Start with a tryptophan. It sits on an exposed loop of our target, broad, flat and greasy, beside a strand rich in methionine. Around that patch stand helices carrying lysines, glutamates and aspartates, and a loop with two neighboring histidines. So a binder here meets grease in the middle and charge around it.

The target is the non-structural maintenance of chromosomes element 1 homolog from Diadema, possibly just one domain of it. The protein family belongs to the SMC5/6 complex, which helps maintain the genome.

Here is the target sequence: MLQQEHKLLVQTLLAQGLLTEEEMEGIYTEIKERCNVTNAVPLAQFKDTINTQLNKVSMEIKHTRDDDTGTPMYALVMLWTDLATDYSHHYQPQQIEYFKKVVNAIVTSERGVVSSTDLLNLVDECERPMSKTDTQDTLQRLMEDKWLNERDGEIWLSSRTIMEQETYLRETYDCVDECEFCKQIAIKCQICSQCGIKRHSYCAERFTRPQERVCRRCNLPWE

The tryptophan is Trp80, the strand holds Met59 and Met78, and the histidines are His89 and His90. Our binder is a 64-residue minibinder that lays its first and third helices on this site.

Here is the starting binder, our first incumbent: MSEKEREEKRKRFLEMVSILKDILKDSDPEMKKALDKLVKKYKESFDSKAFFNEVRYVVRLLLN

The two are predicted to dock like this:
């Protein structure tokens, strides 16, 4: 059974949606003070106690790192998802169809990044086509709503999308795999051209030396 | 949808309602009324994901 301190943390996550680890630790400290918690456990253990109850209804507090920056994040999510139903209260059916094709293109791409030009052309493959203008507006709205990130005309899945859709992504795409270092799902990543092992760029920077030029799995040159 | 699939969907929905009501009990004077309205809205479809998303919205509004 959940105690009041557990319920307060869940209430905060329901209200906020997504928190950095720094924000989450601050909230946990505040809750412990307000509830006069004695024998406090680390946040990770506290979260696991809550998840024992939430998992009964396919909900979970996830703790993952942002694919691009490596910032540790928390979110409360449903464990099974369907892109069509998840977005139906914000987007039209033709926009949802388009977004599903965008996700597919990004996830199946070599590095988990696709140009905005290539993504705009995906609309021609939709059963419910949109104009090029409406497609551009939809893509912009997906970025504004933080489902996609963009830099220099390159687009990838946001941490929000990855965390909320992780089960869908893993079950739908055989190519979805984990970073060799952190073992988290890796969509925007570096891939060994010889053996296909994946790693986040921020993990590579953290755990390899600049002079290290070989893949740790296959011992061939990393290109 | 098969009768078995619909019954499983119903059970998951009602379990989620029970847990979320317990978590949100005494959080705000208007919370019970708001949650009862959402339960009524989804009690025929058993759409747990849509229900969950609307609960998050209501919680954001009431708990700021």
């Amino acid at each position: 059974m959940l105690q009041q301190e557990h319920k307060l943390l869940v209430q905060t996550l329901l209200a906020q949606g997504l928190l950095t680890e720094e924000e989450m630790e601050g909230i946990y400290t505040e809750i412990k003070e307000r509830c006069n918690v004695t024998n406090a456990v680390p946040l990770a253990q506290f979260k696991d106690t809550i998840n024992t109850q939430l998992n009964k209804v396919s909900m979970e507090i996830k703790h993952t790192r942002d694919d691009d920056t490596g910032t540790p994040m928390y979110a409360l999510v449903m464990l099974w998802t369907d892109l069509a139903t998840d977005y139906s209260h914000h987007y039209q059916p033709q926009q949802i169809e388009y977004f599903k094709k965008v996700v597919n293109a990004i996830v199946t791409s070599e590095r988990g990044v696709v140009s905005s030009t290539d993504l705009l052309n995906l609309v021609d493959e939709c059963e419910r086509p949109m104009s090029k203008t409406d497609t551009q507006d939809t893509l912009q709205r997906l970025m504004e709503d933080k489902w996609l990130n963009e830099r220099d005309g390159e687009i990838w899945l946001s941490s929000r999308t990855i965390m909320e859709q992780e089960t869908y992504l893993r079950e739908t795409y055989d190519c979805v795999d984990e970073c060799e270092f952190c073992k988290q799902i890796a969509i925007k990543c570096q891939i060994c051209s010889q053996c296909g092992i994946k790693r986040h760029s921020y993990c590579a920077e953290r755990f390899t030396r600049p002079q290290e030029r070989v893949c740790r799995r296959c011992n061939l040159p990393w290109e | 949808m098969s009768e078995k699939e619909r019954e499983e969907k119903r059970k998951r929905f009602l379990e989620m309602v029970s847990i979320l009501k317990d978590i949100l009990k005494d959080s705000d004077p208007e919370m019970k009324k708001a949650l009862d309205k959402l339960v009524k809205k989804y009690k025929e479809s058993f759409d747990s994901k849509a229900f969950f998303n609307e609960v998050r919205y209501v919680v954001r509004l009431l708990l700021n």

Every structure here is a model, and every verdict is a prediction resting on how that modelled interface scores; nothing has been measured, and real binding remains unknown. Each variant carries three mutations, made on the incumbent of the moment.

## Variant 1: R12E, E15K, F52H

Two mutations sit on the binder's helix 1: Arg12 lies against Trp80, and Glu15 against Val57. The third is on helix 3, where Phe52 covers Met59, Leu76, Val77 and Met78.

R12E, E15K, F52H / the target: predicted unfavorable. The incumbent stays.

In the model, Glu12 loses Trp80, Lys15 moves to the target's Lys56, and His52 keeps the two methionines, adds Trp80, but leaves Leu76 and Val77. A likely reason is that histidine is more polar than phenylalanine and suits a greasy strand less well, though the three changes can't be separated.

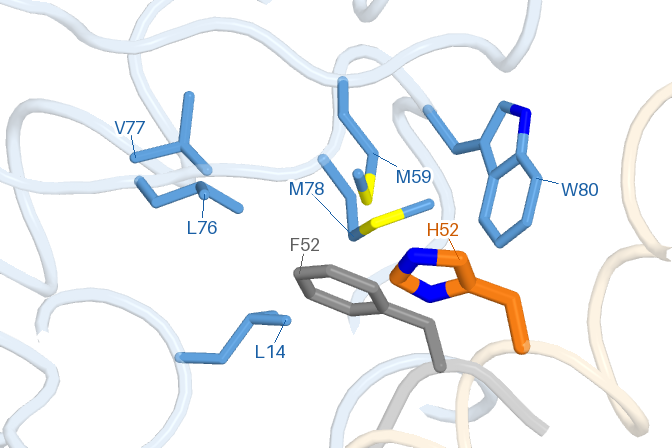
F52H in close-up, with the old side chain gray, the new one orange and the target's residues blue, including Met59, Met78 and Trp80. In every panel, a dashed line is a polar contact in that particular model; the text follows the consensus of the predictions, so the two can differ.

## Variant 2: R12F, L24R, V59I

Arg12 again leaves Trp80. Leu24, near the end of helix 1, only grazes the target's Gln11 and Leu14. Val59, on helix 3, nestles against Leu14 and Ala15.

The R12F, L24R, V59I substitution is predicted to reduce affinity for the target, and by a lot. The incumbent stays.

The model settles on no trustworthy pose, so there are no new contacts to read. One plausible problem is L24R, which puts a positive charge beside a leucine.

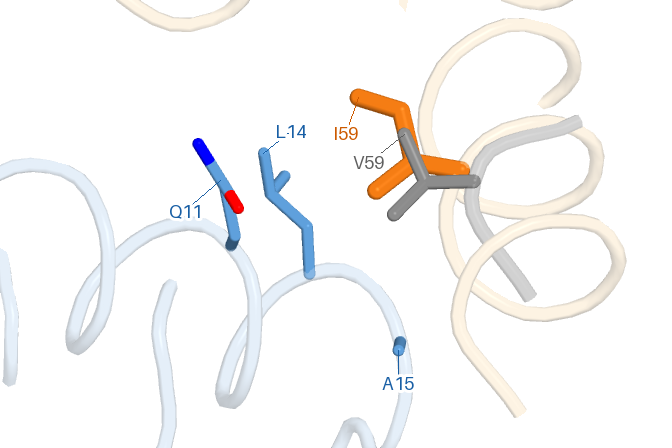
V59I laid onto the earlier design's pose, near the target's Gln11, Leu14 and Ala15.

## Variant 3: E15I, I23Q, V59F

Glu15 touches Val57, and Val59 touches Leu14 and Ala15. Ile23, on helix 1, reaches Leu2, Lys7 and Val10, while its backbone hydrogen-bonds to Gln11.

It seems that the E15I, I23Q, V59F variant would bind the target far less strongly than the incumbent, which stays.

Again there is no reliable pose. I23Q swaps a greasy side chain for a polar one of similar size, which may cost packing near Val10; V59F may simply be too bulky. The data don't choose between them.

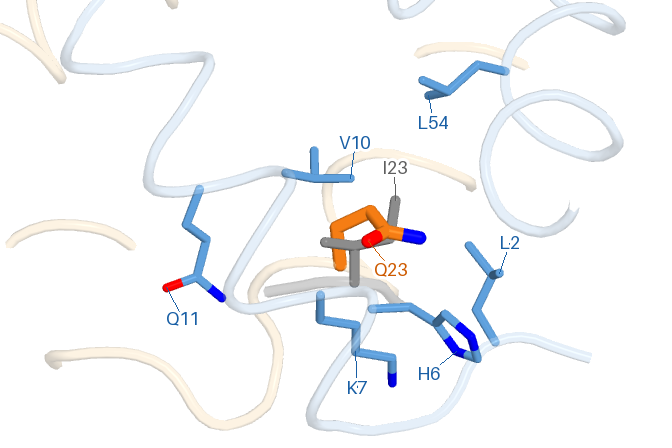
I23Q in close-up, with the target's Leu2, Lys7, Val10 and Gln11 among the residues drawn.

## Variant 4: L24Q, F52Q, R60Y

Leu24 grazes Gln11 and Leu14, Phe52 covers the strand, and Arg60, late in helix 3, lies along Ala15.

L24Q, F52Q, R60Y / the target: predicted strongly unfavorable. The incumbent stays.

No dependable pose emerges here either. The likeliest cost is polarity: glutamine at 52 puts an amide where the strand offers mostly hydrophobic side chains.

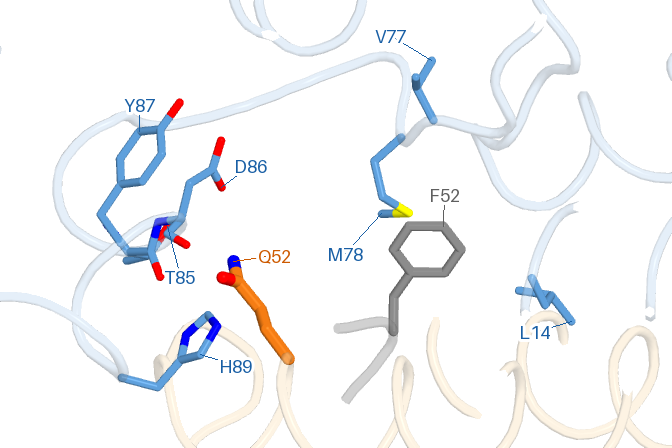
F52Q laid onto the earlier design's pose, with Leu14, Val77, Met78 and His89 among the target residues drawn.

## Variant 5: E15I, L20F, D22Y

All three are on helix 1. Glu15 touches Val57, Leu20 touches Met59, and Asp22 forms a salt bridge with Lys7.

The E15I, L20F, D22Y substitution is predicted to be roughly neutral with respect to affinity for the target. The incumbent stays.

Ile15 still meets Val57, and Phe20 keeps Met59 while reaching Leu14. Tyr22 gives up the salt bridge but packs against Leu2 and Lys7, and its side chain hydrogen-bonds to the backbone of Leu2. Perhaps the new contacts roughly repay the lost charge pair.

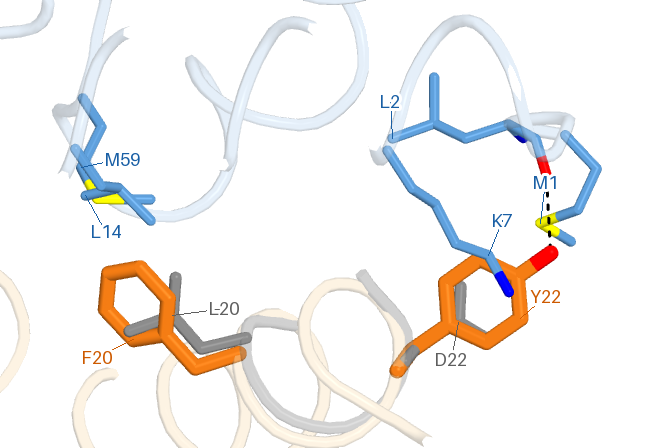
D22Y and L20F in close-up, with the target's Leu2, Lys7, Leu14 and Met59.

## Variant 6: L20F, L24F, K49A

L20F returns, without its earlier partners. Leu24 is still the residue grazing Gln11 and Leu14. Lys49, at the start of the helix 3 contact, leans on Met78 and pairs with Asp86.

It seems that the L20F, L24F, K49A variant would bind the target more strongly than the incumbent. It becomes the new incumbent, with all three mutations carried forward.

Phe20 spans Leu14 and Met59, and Phe24 now sits firmly on Gln11 and Leu14. Ala49 loses the salt bridge and makes only light contact. The larger aromatic surface on helix 1 probably outweighs that loss, but no variant isolates any one mutation.

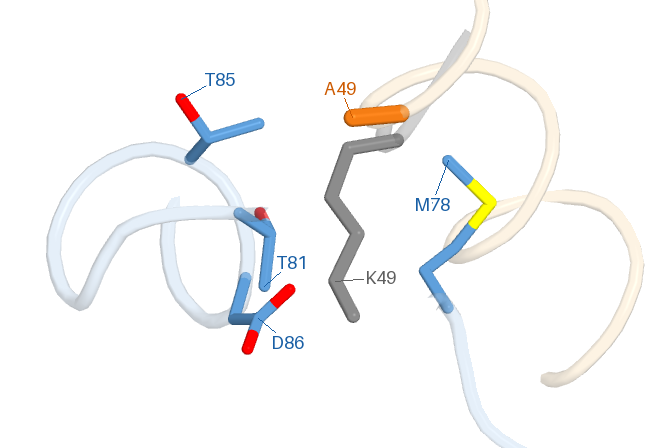
K49A in close-up, with the target's Met78, Thr81, Thr85 and Asp86.

## Variant 7: E15D, A49F, N64E

Glu15 touches Val57, Ala49 lightly meets Met78, Thr81 and Thr85, and Asn64, at the binder's tail, brushes Ala15 and Gln16.

E15D, A49F, N64E / the target: no effect to speak of, as predicted. The incumbent stays.

Phe49 gains Met78 and Trp80, the shorter Asp15 mostly lets go of Val57, and Glu64 drifts free. The extra aromatic contact may be offset by the small losses.

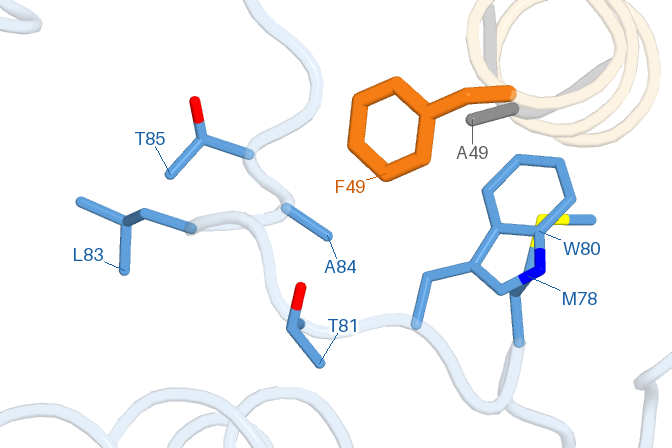
A49F in close-up, with Met78, Trp80 and Thr85 among the target residues drawn.

## Variant 8: E15R, F24K, Y42H

Glu15 touches Val57, and Phe24 covers Gln11 and Leu14. Tyr42, on helix 2, has no lasting contact in this incumbent.

The E15R, F24K, Y42H substitution is predicted to reduce affinity for the target sharply. The incumbent stays.

Lys24 holds Gln11 but loses Leu14. Arg15 makes only slight contact with Lys56 and Val57, and His42 finds no partner. Trading an aromatic ring for a charge beside Leu14 is a likely cost.

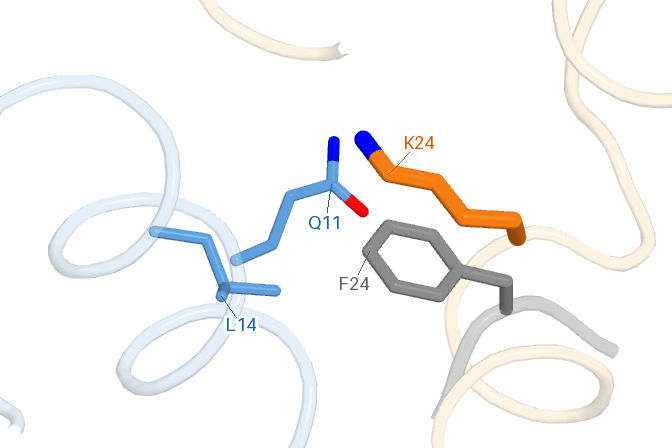
F24K in close-up, with the target's Gln11 and Leu14.

## Variant 9: E54S, Y57A, R60L

This one stays on helix 3. Glu54 sits against His89, Tyr57 against His90, and Arg60 against Ala15.

It seems that the E54S, Y57A, R60L variant would bind the target about as strongly as the incumbent, which stays.

Ser54 hydrogen-bonds to His89, while Ala57 and Leu60 keep only faint contact. These positions may contribute little each, or their effects may cancel.

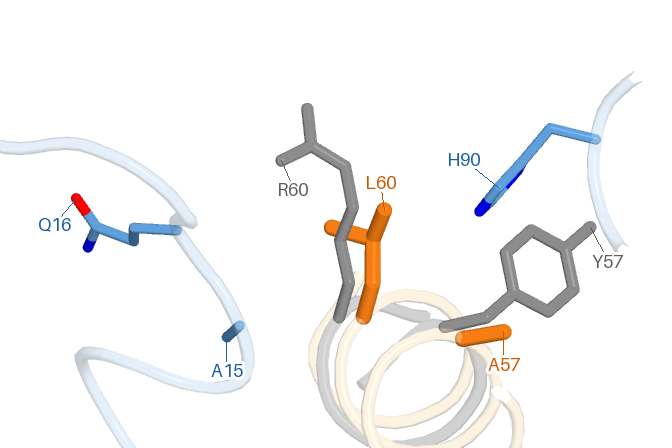
R60L and Y57A in close-up, with the target's Ala15, Gln16 and His90.

## Variant 10: K9M, E15A, R60K

Lys9, on helix 1, has no lasting contact. Glu15 touches Val57, and Arg60 touches Ala15.

K9M, E15A, R60K / the target: predicted no real effect. The incumbent stays.

Met9 remains idle, Ala15 nearly leaves Val57, and Lys60 keeps Ala15. R60K preserves the positive charge, which fits so quiet a result.

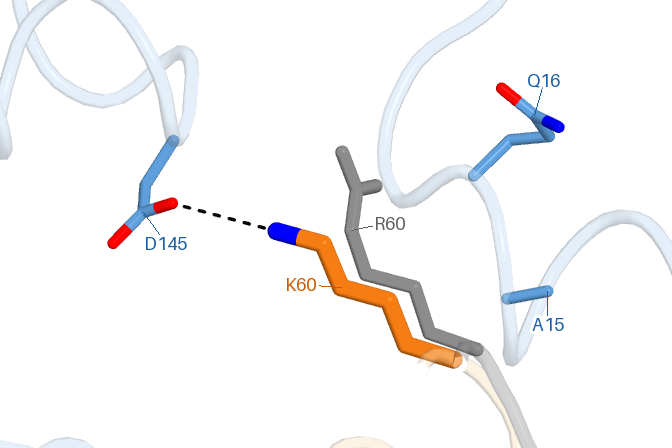
R60K in close-up, with the target's Ala15, Gln16 and Asp145.

## Variant 11: F24Y, A49L, F52I

Phe24 covers Gln11 and Leu14, Ala49 makes its light contacts, and Phe52 spans the strand from Met59 to Met78.

The F24Y, A49L, F52I substitution is predicted to reduce affinity for the target. The incumbent stays.

Tyr24 keeps both partners, and Leu49 reaches Trp80 and Thr85. Ile52, however, keeps only Met59 and Met78, and nearby Met16 loses both of those methionines. Less surface over the strand is a reasonable explanation.

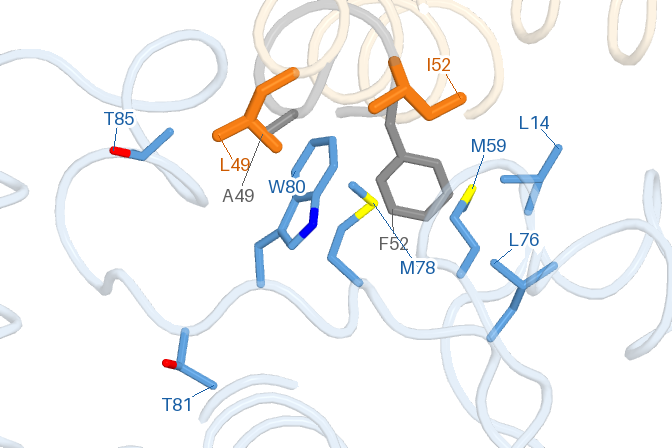
F52I and A49L in close-up, with Met59, Met78, Trp80 and Thr85 among the target residues drawn.

## Variant 12: I23W, F52M, R56W

Ile23 now rests on Val10, with its backbone bonded to Gln11. Phe52 covers the strand. Arg56, on helix 3, lies on Leu14 and pairs with Glu164, despite Arg160 nearby.

It seems that the I23W, F52M, R56W variant would bind the target far less strongly than the incumbent, which stays.

The new side chains touch plenty: Trp23 meets Leu2, Lys7, Val10 and Leu54, Met52 reaches Trp80, and Trp56 meets Val10, Leu14 and Met59. But the whole pose shifts, Met16 leaves the methionines, and the Glu164 salt bridge is gone. Two bulky tryptophans may be forcing that shift.

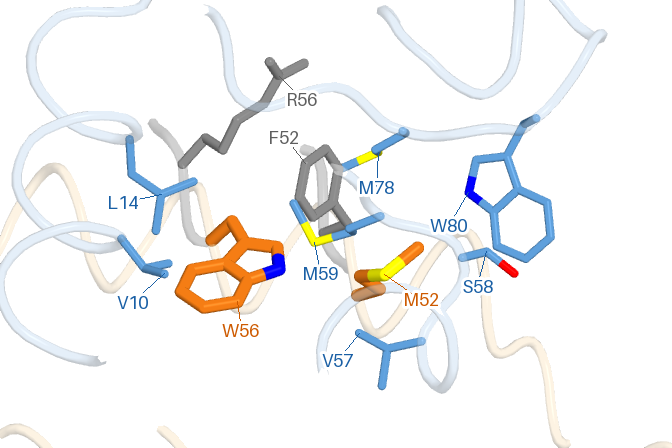
F52M and R56W in close-up, with Val10, Leu14, Met59 and Trp80 among the target residues drawn.

## Variant 13: N53G, E54D, R60K

Asn53 hydrogen-bonds to Asp86, Glu54 sits against His89, and Arg60 lies on Ala15.

N53G, E54D, R60K / the target: predicted favorable. This is the new incumbent, and all three mutations carry forward.

Gly53 barely meets Asp86, Asp54 holds His89, and Lys60 keeps Ala15 while adding a salt bridge with Asp145. Tyr42 now hydrogen-bonds to His89. The added polar contacts may help, but the credit can't be divided.

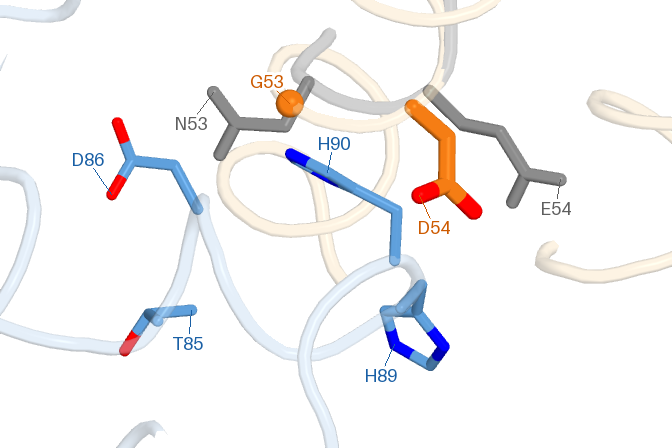
N53G and E54D in close-up, with the target's Thr85, Asp86, His89 and His90.

## Variant 14: I23E, A49S, F52K

Ile23 touches Lys7 and Val10, with its backbone bonded to Gln11. Ala49 rests on Thr85, and Phe52 covers the strand.

The I23E, A49S, F52K substitution is predicted to reduce affinity for the target severely. The incumbent stays.

The model offers no pose worth trusting. Charges at 23 and 52 replace two greasy side chains, a likely cost at either place.

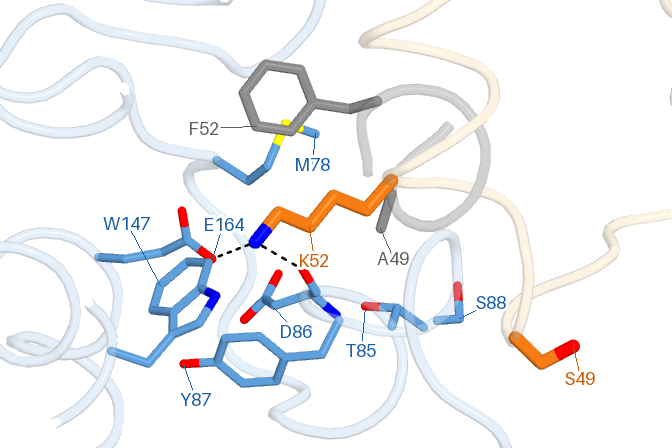
F52K and A49S in close-up, with Met78, Thr85, Asp86 and Glu164 among the target residues drawn.

## Variant 15: F52M, R56K, V59A

Phe52 covers the strand, Arg56 pairs with Glu164 and lies on Leu14, and Val59 touches Leu14 and Ala15.

It seems that the F52M, R56K, V59A variant would bind the target less strongly than the incumbent, which stays.

Yet Met52 and Ala59 keep their partners, and Lys56 keeps its salt bridge while its side chain hydrogen-bonds to the backbone of Leu76. Some contacts elsewhere fade, including Tyr42 with His89. The contacts alone don't explain the drop; less side-chain bulk at 52 and 59 is only a possibility.

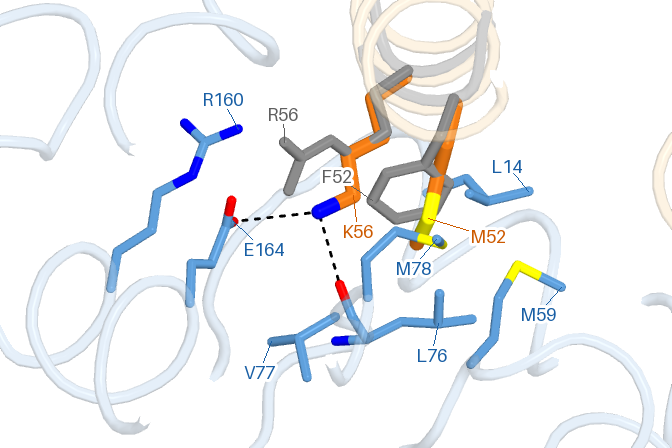
R56K and F52M in close-up, with Leu14, Met59, Met78 and Glu164 among the target residues drawn.

## What this target wants

The best design overall is the incumbent from variant 13, with L20F, L24F, K49A, N53G, E54D and R60K. It is predicted to beat the start.

Here is its sequence: MSEKEREEKRKRFLEMVSIFKDIFKDSDPEMKKALDKLVKKYKESFDSAAFFGDVRYVVKLLLN

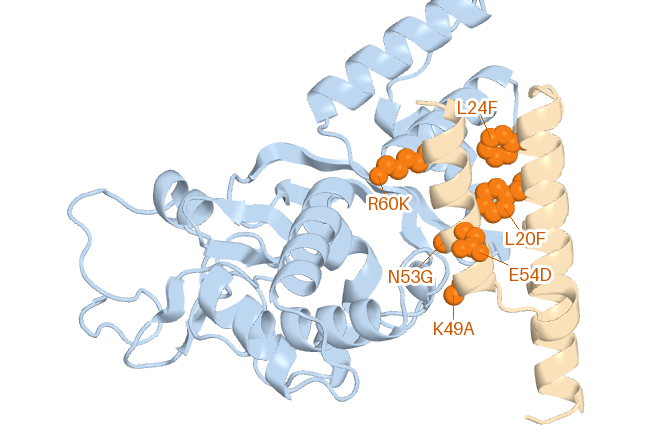
The whole final complex, target pale blue and binder pale orange, with side chains that differ from the start as orange spheres.

What do the predictions favor? First, grease in the center. Keep phenylalanine at binder position 52, over Met59, Leu76, Val77 and Met78: histidine, glutamine, isoleucine, methionine and lysine all appear only in losing variants, though always with company. Keep isoleucine at 23, near Val10, where glutamine, glutamate and tryptophan also sit only in losing variants.

At 24, phenylalanine suits Gln11 and Leu14; avoid arginine, glutamine and lysine there. Phenylalanine at 20 looks acceptable to helpful. Valine at 59 is the safest choice, since isoleucine, phenylalanine and alanine all come with losses.

Then, charge at the edge. Arginine at 56 can pair with Glu164, and lysine at 60 with Asp145. Aspartate at 54 sits well by His89. Position 15 is forgiving toward alanine and aspartate, but lysine and arginine, close to the target's Lys56, appear only in losing variants. At 49, small alanine is enough: phenylalanine brings more contact without a predicted gain.

And one caution: more contacts do not guarantee a better prediction. Fill the greasy center without forcing the binder to move, and place charges where the target offers opposite ones.